# Side-chain replacements in a minibinder against an SH3 domain-containing protein

The binder covers an exposed strand edge, the strand beside it and nearby loops on an SH3 domain-containing protein from Eubacteriales. None of these binders has been made or assayed, and all structures and binding effects are predictions.

Target: MIGIKNETAEAEEVWYRVRKTWADAATQKGAFHSLENAKRCADENEGYSVFDESGKVIYSNATFTPYLVRVSIEDLNIRKGPGTDYDKTGKYTGKGAFTIVEEAEGKGASLWGLLKSYQKNRDGWISMDYAEKV

Starting binder, 69 residues: SIDQAILRAAELVEEYGGYLAAIYQKGEYLYFYFEVNGRIRRIPVRAALSAEEKYEEFRRQFFEVLAAQ

The binder's first strand pairs with the target backbone at A97 and T99. Its first helix lies against target R70 and V134, and its second and third strands reach the loop around target Y118. Each mutant is compared with its parent, the best design so far.

## D3G/A22T

Binder D3, in the first helix, forms a salt bridge with target R70 and touches V134, while binder A22, in the first strand, rests on target F98. With both replacements, the complex is predicted to form far less readily. No reliable binding arrangement emerges. Losing the charge pair or crowding F98 could each be responsible.

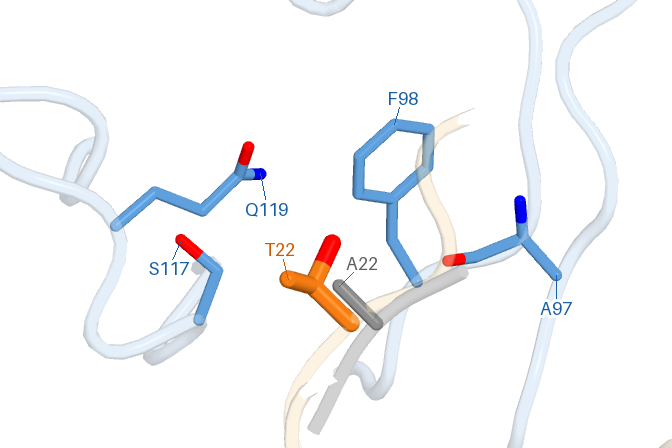
A22T overlaid on the parent's pose near target A97, F98 and S117, with the old side chain gray, the new one orange and target residues blue. These views use one predicted model apiece and draw its polar contacts as dashes; only those that persist from model to model count as bonds in the text.

## I40W

Binder I40, in the third strand, leans on target Y118. The predicted effect of I40W is to leave binding about as it is, and the parent stays. The tryptophan meets target S117 instead, and binder Y19 picks up target V101, apparently an even trade.

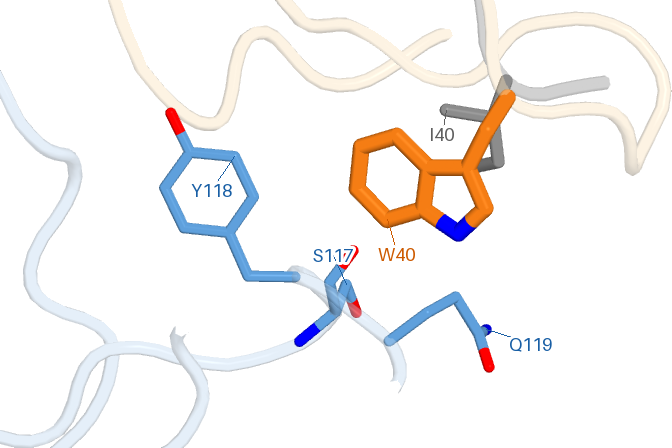
I40W beside target S117, Y118 and Q119.

## Y19Q

Binder Y19, in the first strand, lies against target Y118 and hydrogen-bonds to it. Grafting Y19Q onto the parent greatly loosens its modelled grip. The mutant cannot be placed with confidence, perhaps because this position needs more nonpolar surface than glutamine offers.

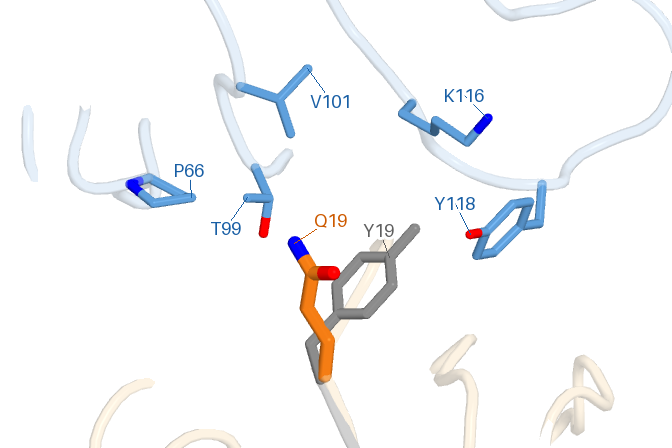
Y19Q overlaid on the parent's pose, among target P66, T99, V101, K116 and Y118.

## D3Y

Tyrosine replaces the binder aspartate that meets target R70 and V134. Set against the parent, this mutant's predicted binding is judged far worse. Its position on the target is uncertain. A bulky neutral ring is probably a poor substitute for a small acid beside arginine.

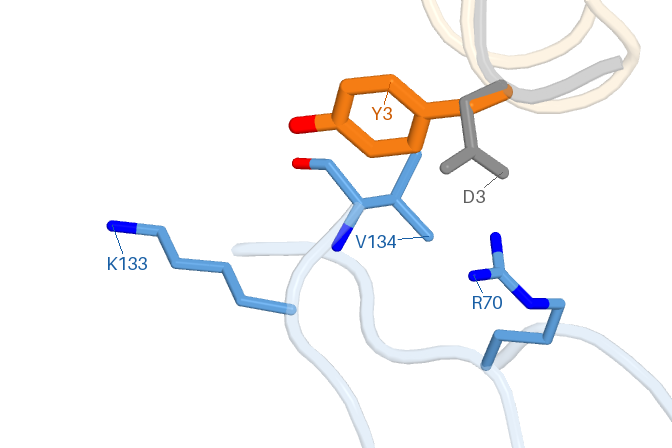
D3Y overlaid on the parent's pose, near target R70, K133 and V134.

## L20R/I40V

Binder L20 makes a backbone hydrogen bond with target T99, and binder I40 touches target Y118. For this mutant, we expect weaker binding than the parent's. There is no dependable complex to inspect. A long, charged residue may disturb the pairing strand, but the valine's share is unknown.

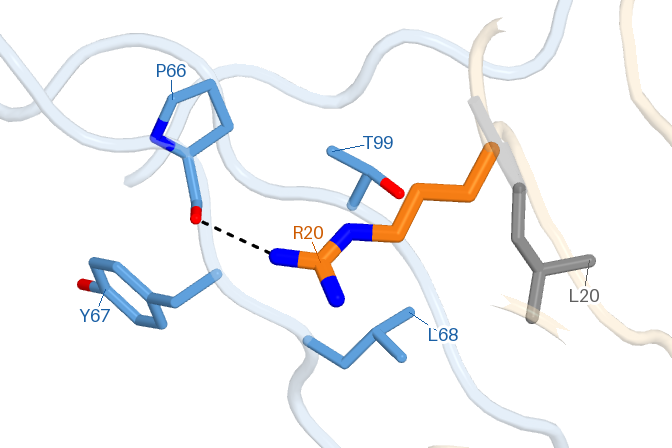
L20R near target P66, Y67, L68 and T99.

## I40D

Aspartate replaces the binder isoleucine resting on target Y118. If the binder takes I40D, the complex is predicted to form far more readily, and this mutant becomes the parent.

D40 holds no lasting contact with the target, so its contacts do not explain the gain. Since tryptophan makes little difference here, a small acid may let the target loop settle differently, or complement the positive charge of target K116 from a distance.

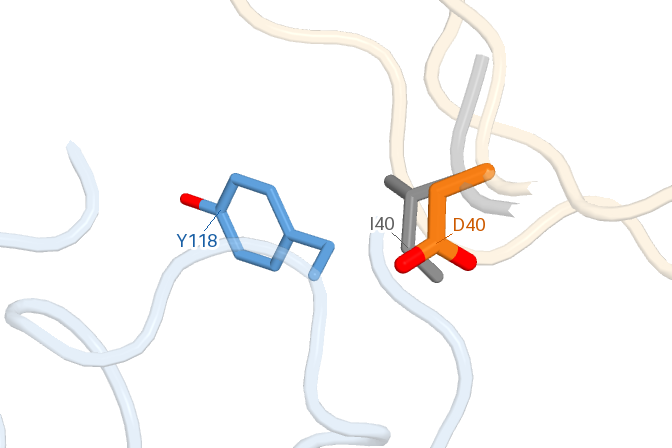
I40D with target Y118.

## Y19L

In the new parent, binder Y19 lies against target K116. What Y19L does to predicted binding is strengthen it greatly, so the parent now carries Y19L/I40D.

L19 nestles among target P66, T99 and K116, and binder E35 gains a salt bridge to that lysine. Binder I6, I23 and Y24 give up contacts with target V134, A97 and R122, respectively. Taken with the earlier glutamine result, this suggests a site that prefers a nonpolar side chain and fits leucine better than a ring.

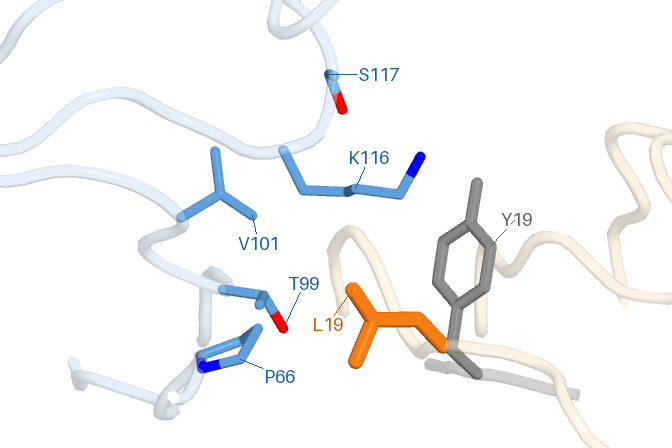
Y19L among target P66, T99, V101, K116 and S117.

## E35R

Binder E35, in the second strand, pairs with target K116. Introducing E35R sharply loosens the parent's predicted hold. The arginine lies on target Y118, the salt bridge disappears, and binder L19 and A21 both lose the lysine. New contacts with target Y118 and A97 do not compensate. Repulsion between like charges probably pushes K116 away.

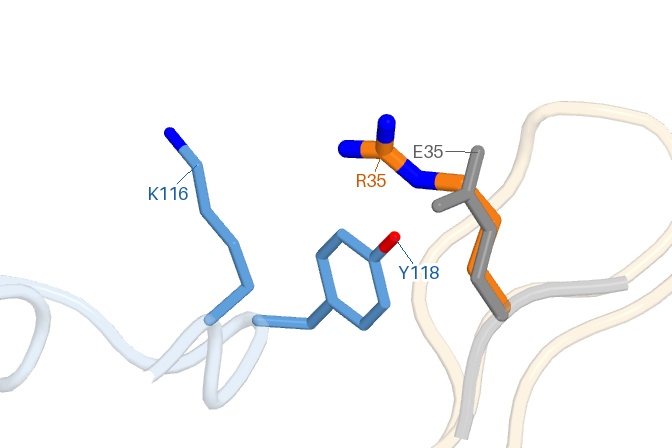
E35R beside target K116 and Y118.

## D3N/R42E

Binder D3 pairs with target R70, while binder R42, in the third strand, has no persistent target partner. Compared with the parent, the mutant's computed binding is worse. N3 keeps target V134 but offers R70 only a hydrogen bond, and E42 grazes target Q119. Among other shifts, binder L19 loses target P66. The missing salt bridge is a plausible cause, though neither replacement is isolated.

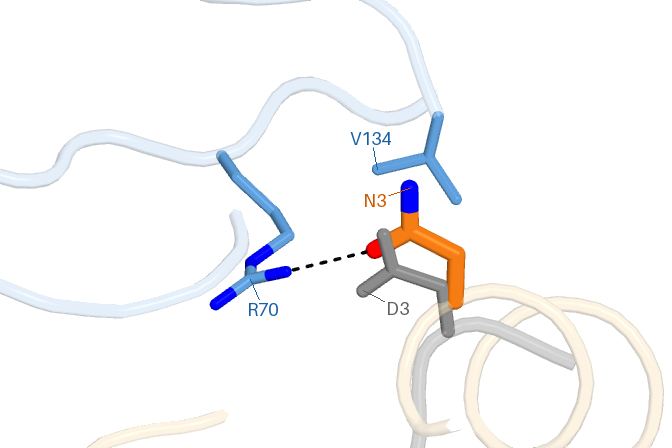
D3N beside target R70 and V134.

## L7F

Binder L7, in the first helix, sits against target V134. We expect L7F to bind more weakly than the parent. Phenylalanine only brushes the valine, suggesting that the rigid ring cannot settle where leucine does.

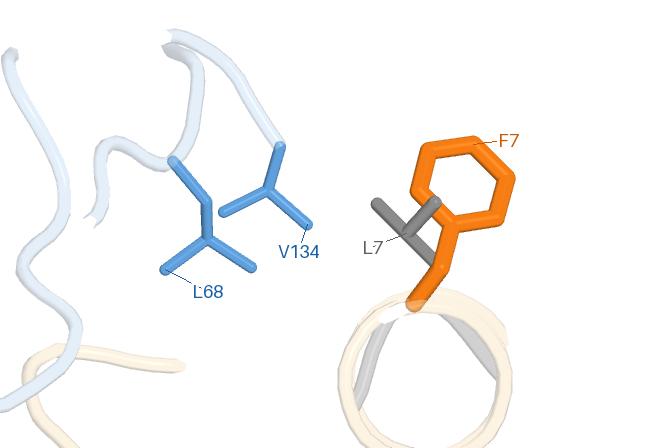
L7F near target L68 and V134.

## L7F/A21Y

Binder L7 touches target V134, while binder A21 pairs backbones with target T99 and touches K116. If the binder takes both replacements, the complex is predicted to form much less readily.

F7 has no stable contact. Y21 keeps the alanine's contacts and adds target Y118, but target K116 loses both binder L19 and the salt bridge from binder E35. The drop exceeds that of L7F alone, so tyrosine probably adds harm by displacing the lysine.

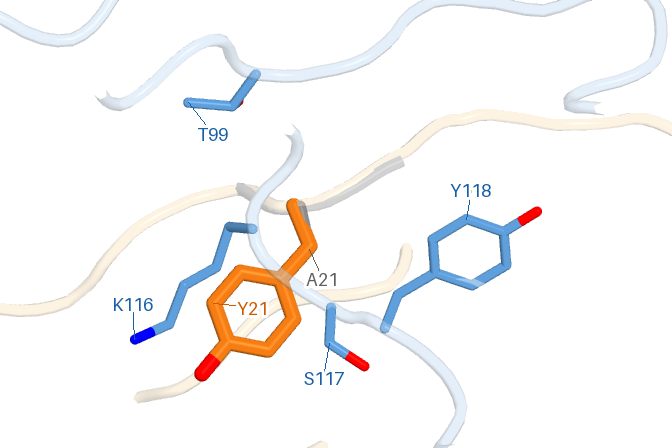
A21Y among target T99, K116, S117 and Y118.

## Y24V

Binder Y24, in the first strand, only skims target K95, G96 and F98. Grafting Y24V onto the parent leaves its modelled grip essentially unchanged, and the replacement is not kept. Valine rests on F98, so the ring seems dispensable.

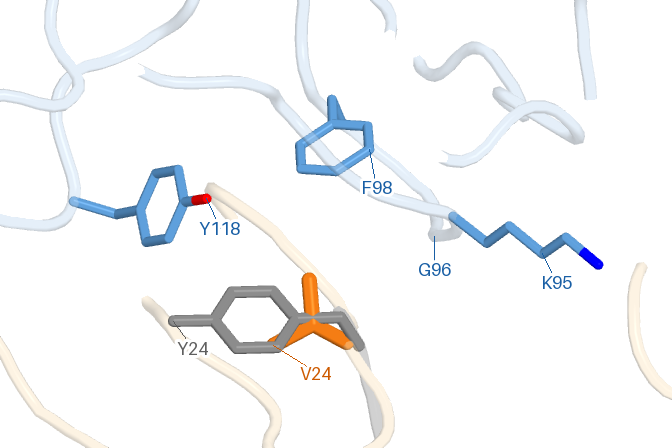
Y24V near target K95, G96, F98 and Y118.

## D3L

Leucine replaces the binder aspartate that bridges to target R70 and touches V134. Weighed against the parent, its predicted binding is judged worse. L3 lies along the arginine, with neither the salt bridge nor the valine contact. Nonpolar packing appears unable to stand in for the charge pair.

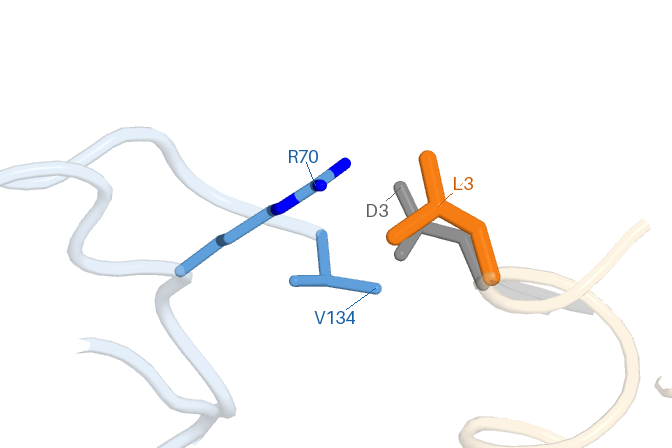
D3L beside target R70 and V134.

## D3E/E35R

Binder D3 and E35 form salt bridges with target R70 and K116, respectively. For this mutant, we expect far weaker binding than the parent's. E3 preserves the aspartate's contacts, whereas R35 again leaves K116 for target Y118. Since E35R alone causes a large drop, it likely accounts for this one.

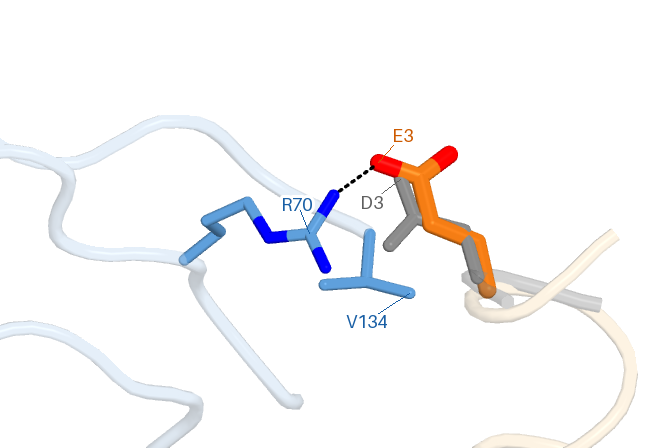
D3E beside target R70 and V134.

## A21L

Binder A21 bonds to the target T99 backbone and sits against K116. With leucine in its place, the complex is predicted to form less readily. L21 retains both contacts and adds target S117, so no lost contact explains the result. As with tyrosine, space beside the loop may be too tight.

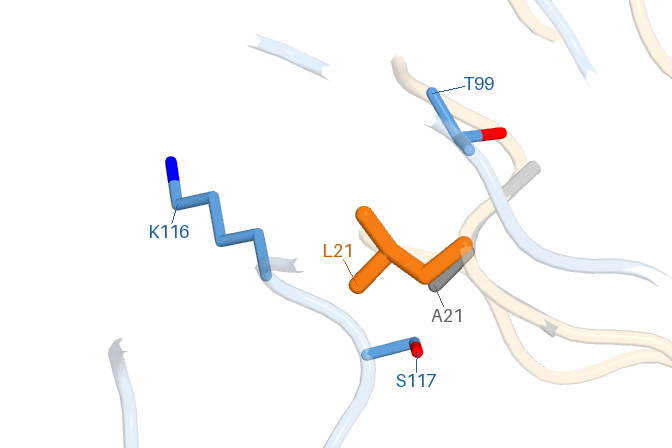
A21L among target T99, K116 and S117.

## I23V/Y33E

Binder I23 pairs backbones with target A97, while binder Y33, in the second strand, has no steady partner on the target. The predicted effect of I23V/Y33E is to strengthen binding, and both are carried forward. V23 keeps the backbone bond, and E33 lies against target Y118. Valine suits strands, and another acid may suit the loop bearing target K116, but neither can be credited separately.

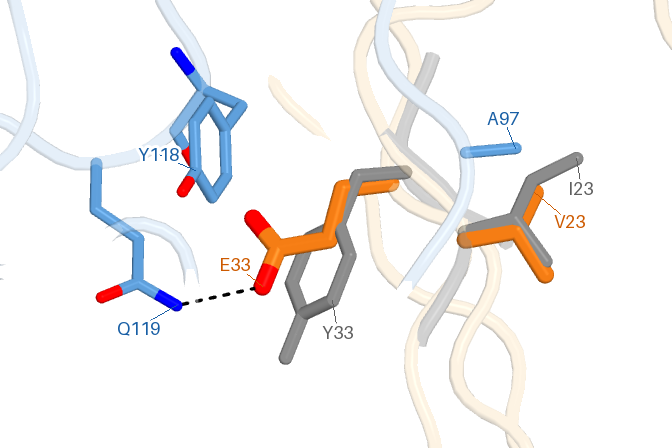
I23V/Y33E with target A97, Y118 and Q119.

## Y19L/I23V/Y33E/I40D

This combination is the best design overall. It is predicted to bind far better than the starting binder, and its interface is modelled with confidence.

Final binder: SIDQAILRAAELVEEYGGLLAAVYQKGEYLYFEFEVNGRDRRIPVRAALSAEEKYEEFRRQFFEVLAAQ

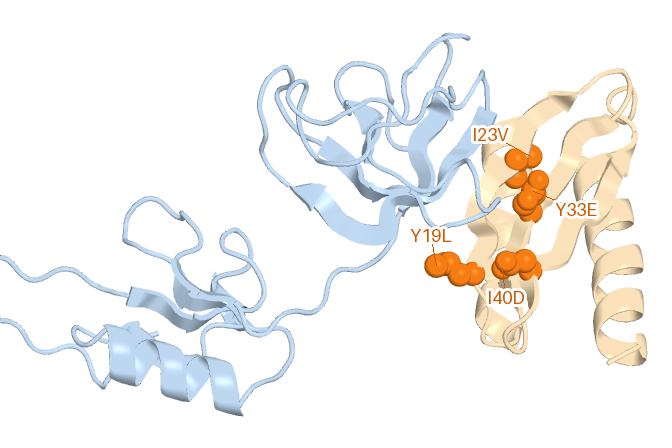
The whole final complex, with the target pale blue, the binder pale orange and side chains that differ from the start as orange spheres.

## What the target wants from a binder

The predictions favor a binder strand paired with target T99 and A97 through binder positions 20, 21 and 23. Along it, they prefer leucine at 19, against target P66, T99 and K116, and a small alanine at 21. Binder L20, A22 and I6 add nonpolar contacts with target L68, F98 and A97, respectively, and leucine at binder position 7 suits target V134.

Acids flank the strand, with binder D3 meeting target R70 and binder E35 meeting target K116. Aspartate is also favored at binder position 40, despite having no steady contact, while glutamate at 33 is supported only together with valine at 23. Binder position 24 accepts either tyrosine or valine.

On the binder, the predictions argue against removing the acid at 3, placing a positive charge at 35, putting glutamine at 19 or phenylalanine at 7, and adding bulk at 21.